User: The target is an acyl carrier protein from Fulvivirga, or possibly one domain of it.

Target sequence: MANNVDKDKIQNFIINELSALLKIDSDKIDPSIEFLNLGIDSLTGLNLMTKLENLLKMELDPIMFWNYPTIEKLSEHLSTKTSAL

Starting binder: SLEEVRQLLKGQVRDLIEELEENPEDAIDLRYLEIFKMLLEILSDPDATIAERNAAQYVVLKFAKRKGRLGEYEESAKVMNAVMAEAHREENQ

Modelled complex:
């Protein structure tokens, strides 16, 4: 099944983008920690979301970060959306 | 202060609701209208959490970027984000 691989690819994409945006090693980014506790503010979140929309070629729901506030939860949710397409 | 952030966000959201009620362009605008109405209700509570205020700020910015109007909100967002970040650190002490 491609779903687990798709989740891992989305999760790794998010981790790598946040590593670049926050200038920290990707190994230090815990995907289970809430974005706010990782120090991600609304402007950084917008930048990340724009990159995700470009990767997935779709516009994402405006409350995505609210409903899925960790890298792990967001990646799982997005993998289900790409499967439904 | 967090109260000043809440009041500024509340005002921005209220203004966007008025704009969207008068002239929605598509279904995405209607989705944003639904969300802004929910956010106005949340922001009307002085006990709105930092996470809720940050989420409201994000949605305002996302809408503004979609409409090519990010420049109208970006500087106030930087100020509000600094206030929220300081308050968040204090909550986690």
């Amino acid at each position: 099944m491609a779903n687990n691989v798709d989740k891992d690819k989305i999760q790794n994409f998010i981790i790598n983008e946040l590593s670049a945006l926050l200038k920290i090693d990707s190994d230090k980014i815990d995907p289970s920690i809430e974005f706010l506790n990782l120090g991600i503010d609304s402007l950084t979140g917008l930048n990340l979301m724009t990159k995700l929309e470009n990767l997935l070629k779709m516009e994402l729901d405006p409350i995505m970060f609210w409903n899925y506030p960790t890298i792990e939860k967001l990646s799982e949710h997005l993998s289900t959306k790409t499967s439904a397409l | 202060s967090l109260e000043e952030v809440r009041q500024l966000l509340k005002g921005q959201v209220r203004d966007l609701i008025e704009e969207l009620e008068e002239n929605p362009e598509d279904a995405i605008d209607l989705r944003y209208l639904e969300i802004f109405k929910m956010l106005l209700e949340i922001l009307s509570d002085p006990d709105a959490t930092i996470a809720e205020r940050n989420a409201a700020q994000y949605v305002v910015l996302k809408f503004a970027k979609r409409k090519g109007r990010l420049g109208e909100y970006e500087e106030s967002a930087k100020v509000m984000n600094a206030v929220m970040a300081e308050a968040h650190r204090e909550e986690n002490q």

Expert: All structures and binding outcomes here are computed, with no affinity measurements behind them.

User: Round 1 makes A55F in the binder's third helix. What happens?

Expert: Predicted affinity is higher. A55 touches only the target's W66, whereas phenylalanine also reaches P62 and I63. The large ring probably fills a hydrophobic patch that a methyl group leaves mostly uncovered. The binder's K62 also gains a hydrogen bond to the backbone of target L60. This becomes the running best.

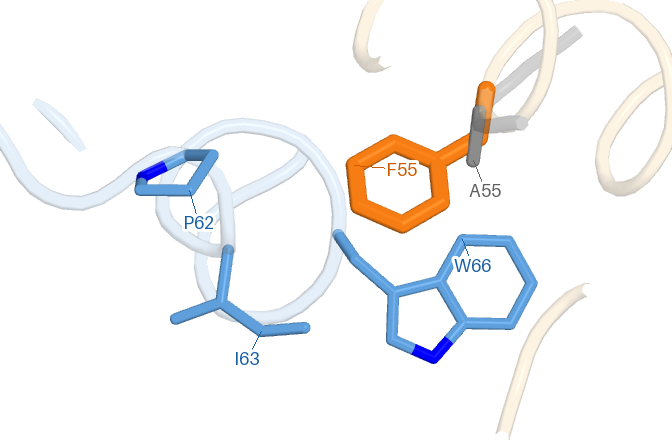
A55F beside target P62, I63 and W66, with the old side chain gray, the new one orange and target residues blue. In every panel, a dashed line is a polar contact in that particular model; some don't hold up in repeat predictions, and the text doesn't count them.

User: Round 2 tries K62M, on the same helix.

Expert: The replacement is predicted to be harmless, with no real gain. Lysine lies against target L46 and P62, forms a salt bridge with E53 and hydrogen-bonds to L60. Methionine keeps only L46 and adds M49, while the binder's R31 and Y58 pick up contacts with target D61 and P62. The new packing may offset the lost polar bonds. K62 stays.

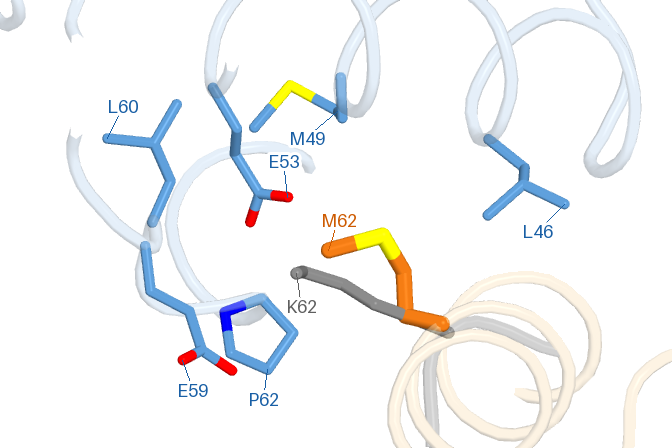
K62M with target L46, M49, E53, E59, L60 and P62.

User: What about K78H, in the fourth helix, for round 3?

Expert: Predicted affinity is about the same. Lysine only grazes target L43, and histidine rests against it more fully, but that extra contact seems to matter little. The running best is unchanged.

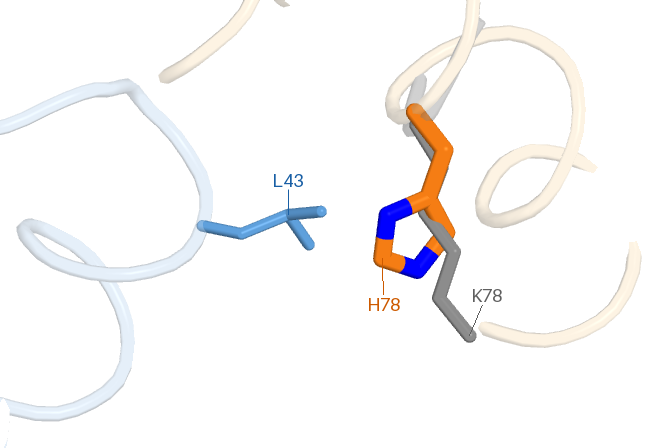
K78H next to target L43.

User: Round 4 combines F55L/R66Y, both in the third helix.

Expert: The pair is predicted to weaken binding and is dropped. Leucine retains target W66 but loses P62 and I63. Tyrosine gives up the salt bridge to target E59 without finding a lasting partner, and the bond from binder K62 to target L60 disappears. Poorer coverage of the hydrophobic patch is a plausible cause, though the two replacements are not separated here.

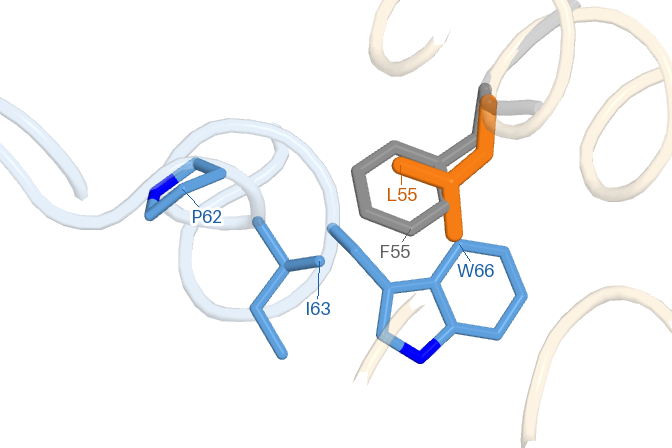
F55L with target P62, I63 and W66.

User: How does L61Q, also in the third helix, fare in round 5?

Expert: It is expected to hurt. The binder's L61 sits against target S42 and L43. Glutamine still touches L43 and hydrogen-bonds to S42, but a polar amide is costly to take out of water, and the new bond probably fails to repay that. Leucine stays.

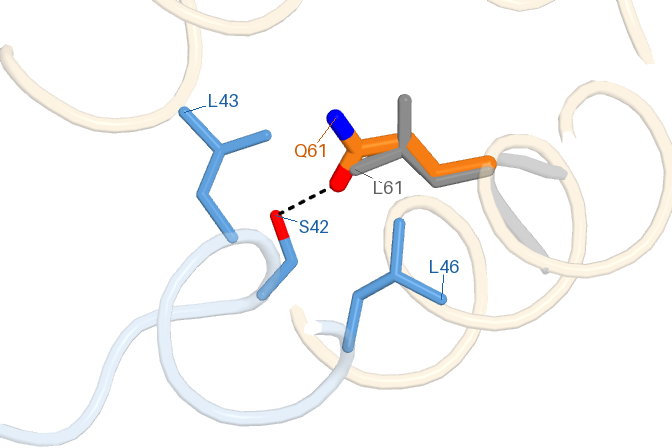
L61Q with target S42, L43 and L46.

User: Round 6 pairs M38G, in the second helix, with R66K.

Expert: Predicted binding hardly moves. In the running best, M38 only brushes target I63, and glycine makes no stable contact. Lysine at 66 trades the salt bridge with target E59 for a glancing touch, and binder K62 again loses its bond to target L60. These contacts appear dispensable, but neither replacement is kept.

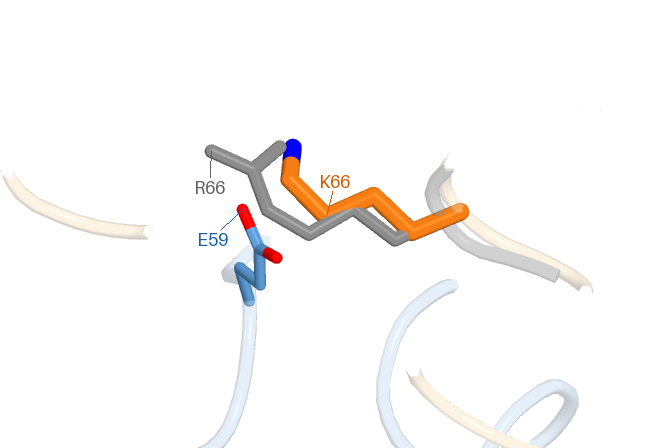
R66K near target E59.

User: And N81D, in the fourth helix, for round 7?

Expert: It is predicted to be harmless but no better. Asparagine touches target D41 and hydrogen-bonds to S42. Aspartate keeps both contacts and adds bonds to the backbone of S42 and L43, whose NH groups suit a carboxylate. However, it brings a negative charge close to D41, and binder Y58 loses contact with S42. These effects may cancel, and N81 stays.

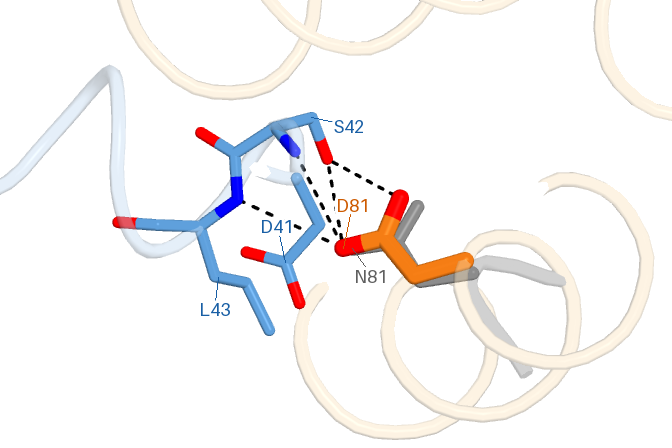
N81D with target D41, S42 and L43.

User: Round 8 tries K62R.

Expert: Predicted affinity is essentially level. Arginine preserves the contact with target L46, the salt bridge to E53 and the bond to L60, while exchanging P62 for M49. One long, positive side chain seems to serve as well as the other, so the running best stands.

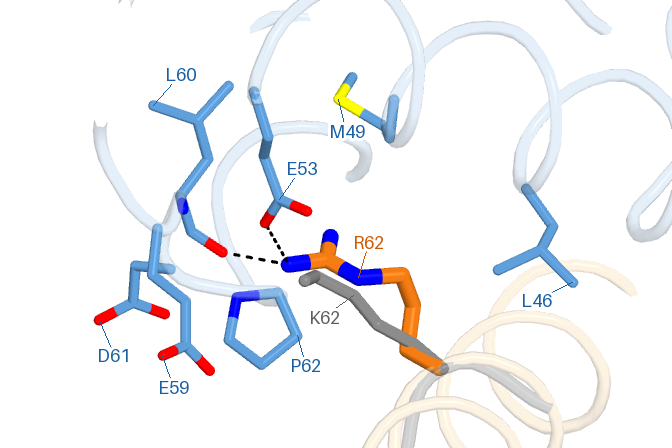
K62R with target L46, M49, E53, E59, L60, D61 and P62.

User: Round 9 joins a second-helix replacement to another at 62, giving I35V/K62L.

Expert: Together they are predicted to impair binding. The shorter valine scarcely reaches target P62, which isoleucine contacts well. Leucine touches target L46, M49 and P62 but cannot form lysine's polar bonds. Binder F55 also loses P62, although R31 gains it and M38 gains I63. Since methionine at 62 is tolerated without those polar bonds, altered packing around P62 is a likelier explanation, but either replacement could be responsible. Both are discarded.

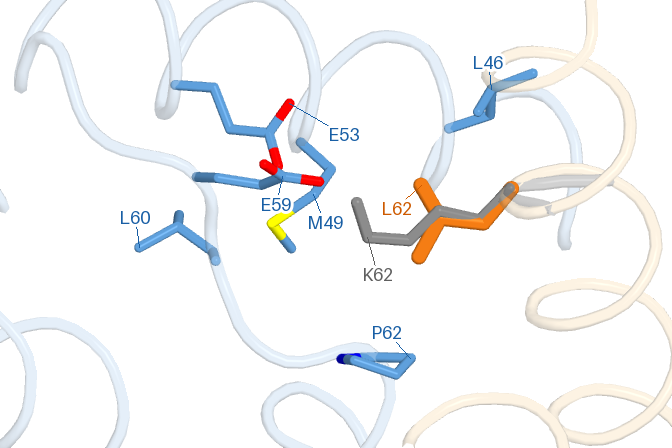
K62L with target L46, M49, E53, E59, L60 and P62.

User: What does F55I/H88D do in round 10?

Expert: Predicted affinity is far lower. Isoleucine contacts target F65 and W66 but abandons P62 and I63. In the fourth helix, H88 rests on target L36 and hydrogen-bonds to N37, and aspartate does neither. Binder N54 also loses its bond to the backbone of target S42. Weakening two separate parts of the interface may explain the large drop, though each replacement's share is unknown. Neither is kept.

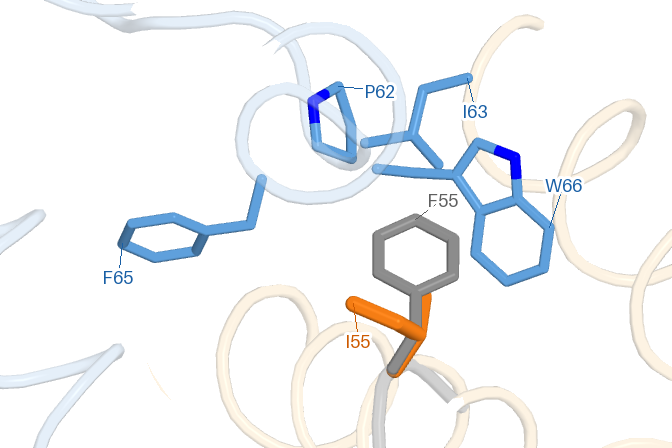
F55I with target P62, I63, F65 and W66.

User: Round 11 reverses a charge with R66E.

Expert: This is predicted to be neutral. The salt bridge to target E59 goes, and glutamate sits near the similarly charged E53, yet no clear penalty follows. Water may screen the charges here. R66 stays, but its salt bridge looks optional, which points toward F55L or the added tyrosine as the problem in round 4.

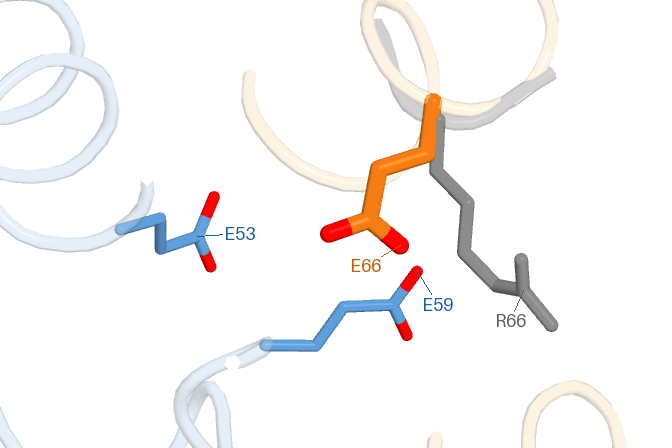
R66E near target E53 and E59.

User: Round 12 tries Q57L/A77R, in the third and fourth helices.

Expert: The combination is predicted to weaken binding greatly, and the binder's position on the target becomes too uncertain to describe new contacts. Beforehand, Q57 lies against target S42 and A77 just skims L43. Arginine might crowd that spot, or leucine might suit the serine poorly, but both ideas are guesses. The pair is dropped.

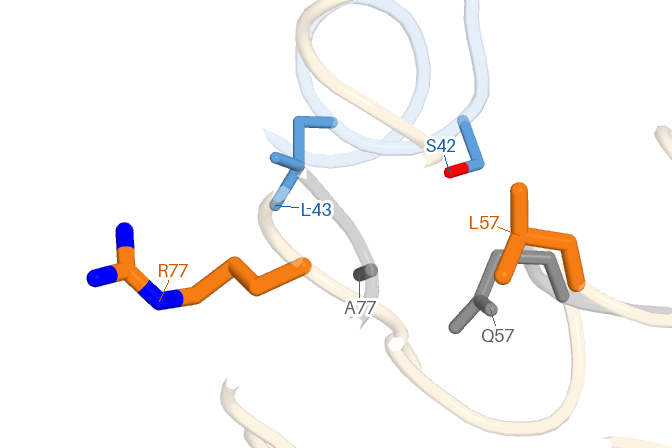
Q57L/A77R laid onto the earlier design's pose, with target S42 and L43.

User: For round 13, what about Y58I/L70R?

Expert: These replacements are expected to hurt. Y58, in the third helix, spans target S42, G45, L46, M49 and F65, while isoleucine reaches only S42 and F65. Arginine at 70, in the fourth helix, keeps leucine's contact with target L46 but puts a charge by a nonpolar side chain. Binder M38 gains target I63, and K62 gains M49 and a salt bridge to E59, without making up the difference. Losing the broad ring may matter, though L70R could contribute. The running best stands.

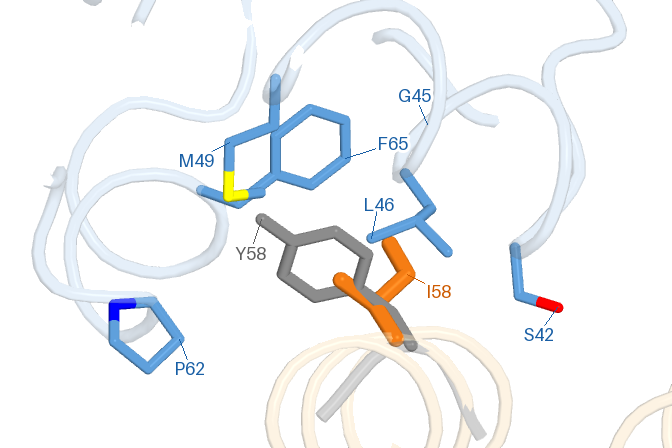
Y58I with target S42, G45, L46, M49, P62 and F65.

User: Round 14 makes Q57E/Y58A.

Expert: Predicted affinity is lower. Glutamate stays against target S42 and adds a hydrogen bond to it, but alanine retains only S42 from tyrosine's wide footprint. Binder K62 shifts from target P62 to M49. Both variants that shrink Y58 fare worse, suggesting that its ring matters, although each includes a second replacement. Q57 and Y58 stay.

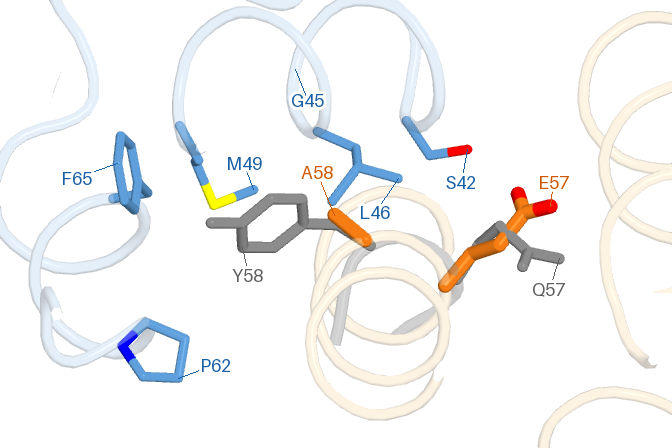
Q57E/Y58A with target S42, G45, L46, M49, P62 and F65.

User: Round 15 tries E4D/R53L, in the first and third helices.

Expert: The pair is predicted to improve binding. Neither binder position makes sustained contact with the target before or after, and the only addition is binder A51 against target W66. The contacts do not really explain the gain. A subtle change in the binder's own packing is possible, and neither replacement can be credited alone. Both join A55F in the running best.

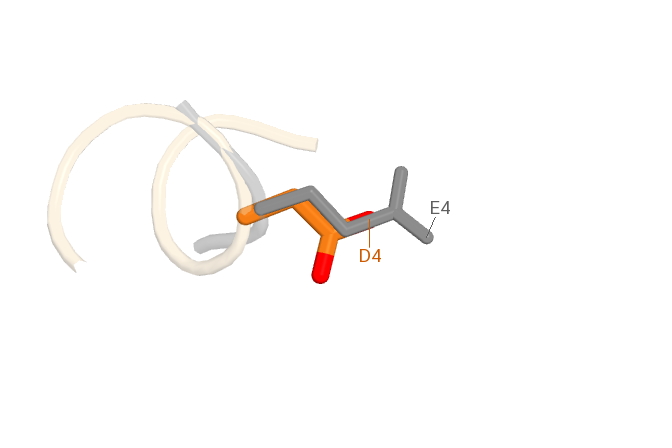
E4D, with no target residue near enough to be drawn.

User: Round 16 applies K62R to this running best.

Expert: Once again, predicted affinity is about unchanged. As in round 8, arginine keeps target L46, E53 and L60 and swaps P62 for M49, apparently an even trade. Lysine stays.

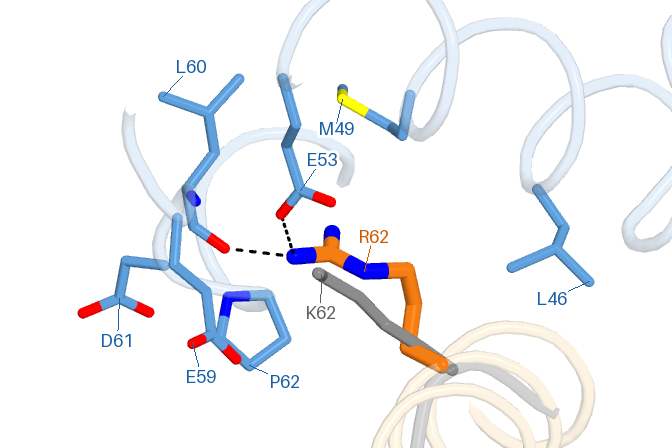
K62R in the updated binder, with target L46, M49, E53, E59, L60, D61 and P62.

User: Which design is best overall?

Expert: The one carrying E4D/R53L/A55F. It has higher predicted affinity than the starting binder and a confidently modelled interface.

Final binder: SLEDVRQLLKGQVRDLIEELEENPEDAIDLRYLEIFKMLLEILSDPDATIAELNFAQYVVLKFAKRKGRLGEYEESAKVMNAVMAEAHREENQ

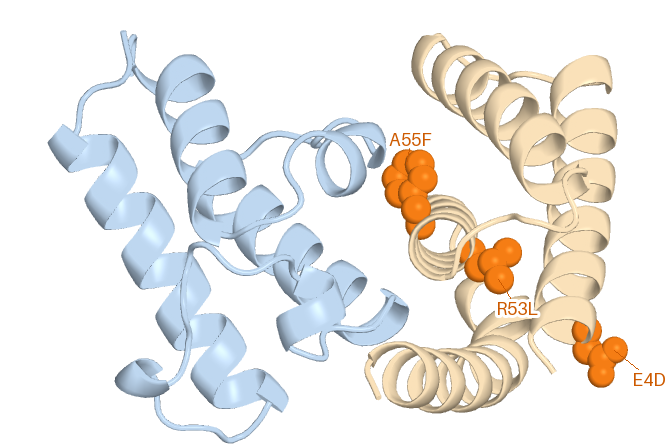
The final complex, with the target pale blue, the binder pale orange and the side chains that differ from the start as orange spheres.

User: What does this target want from a binder?

Expert: The predictions favor broad nonpolar coverage from the binder's third helix. The clearest case is phenylalanine at 55, which covers target P62, I63, F65 and W66 in the final model. Leucine at 61 is preferred to glutamine beside target S42 and L43. Paired replacements give less direct support for tyrosine at 58 across the target's S42 to M49 stretch and F65, isoleucine at 35 on P62, and histidine at 88 against L36 and N37.

The polar contacts tested alone are more forgiving. Binder position 62 accepts long side chains, whether lysine, arginine or methionine, while 66 tolerates charge reversal and 81 takes asparagine or aspartate. D4 and L53 are favored together for unclear reasons.

The predictions argue against shrinking the aromatic residues at 55 and 58, exchanging the leucine at 61 for a polar side chain to gain a hydrogen bond, and combining Q57L with A77R near target S42 and L43.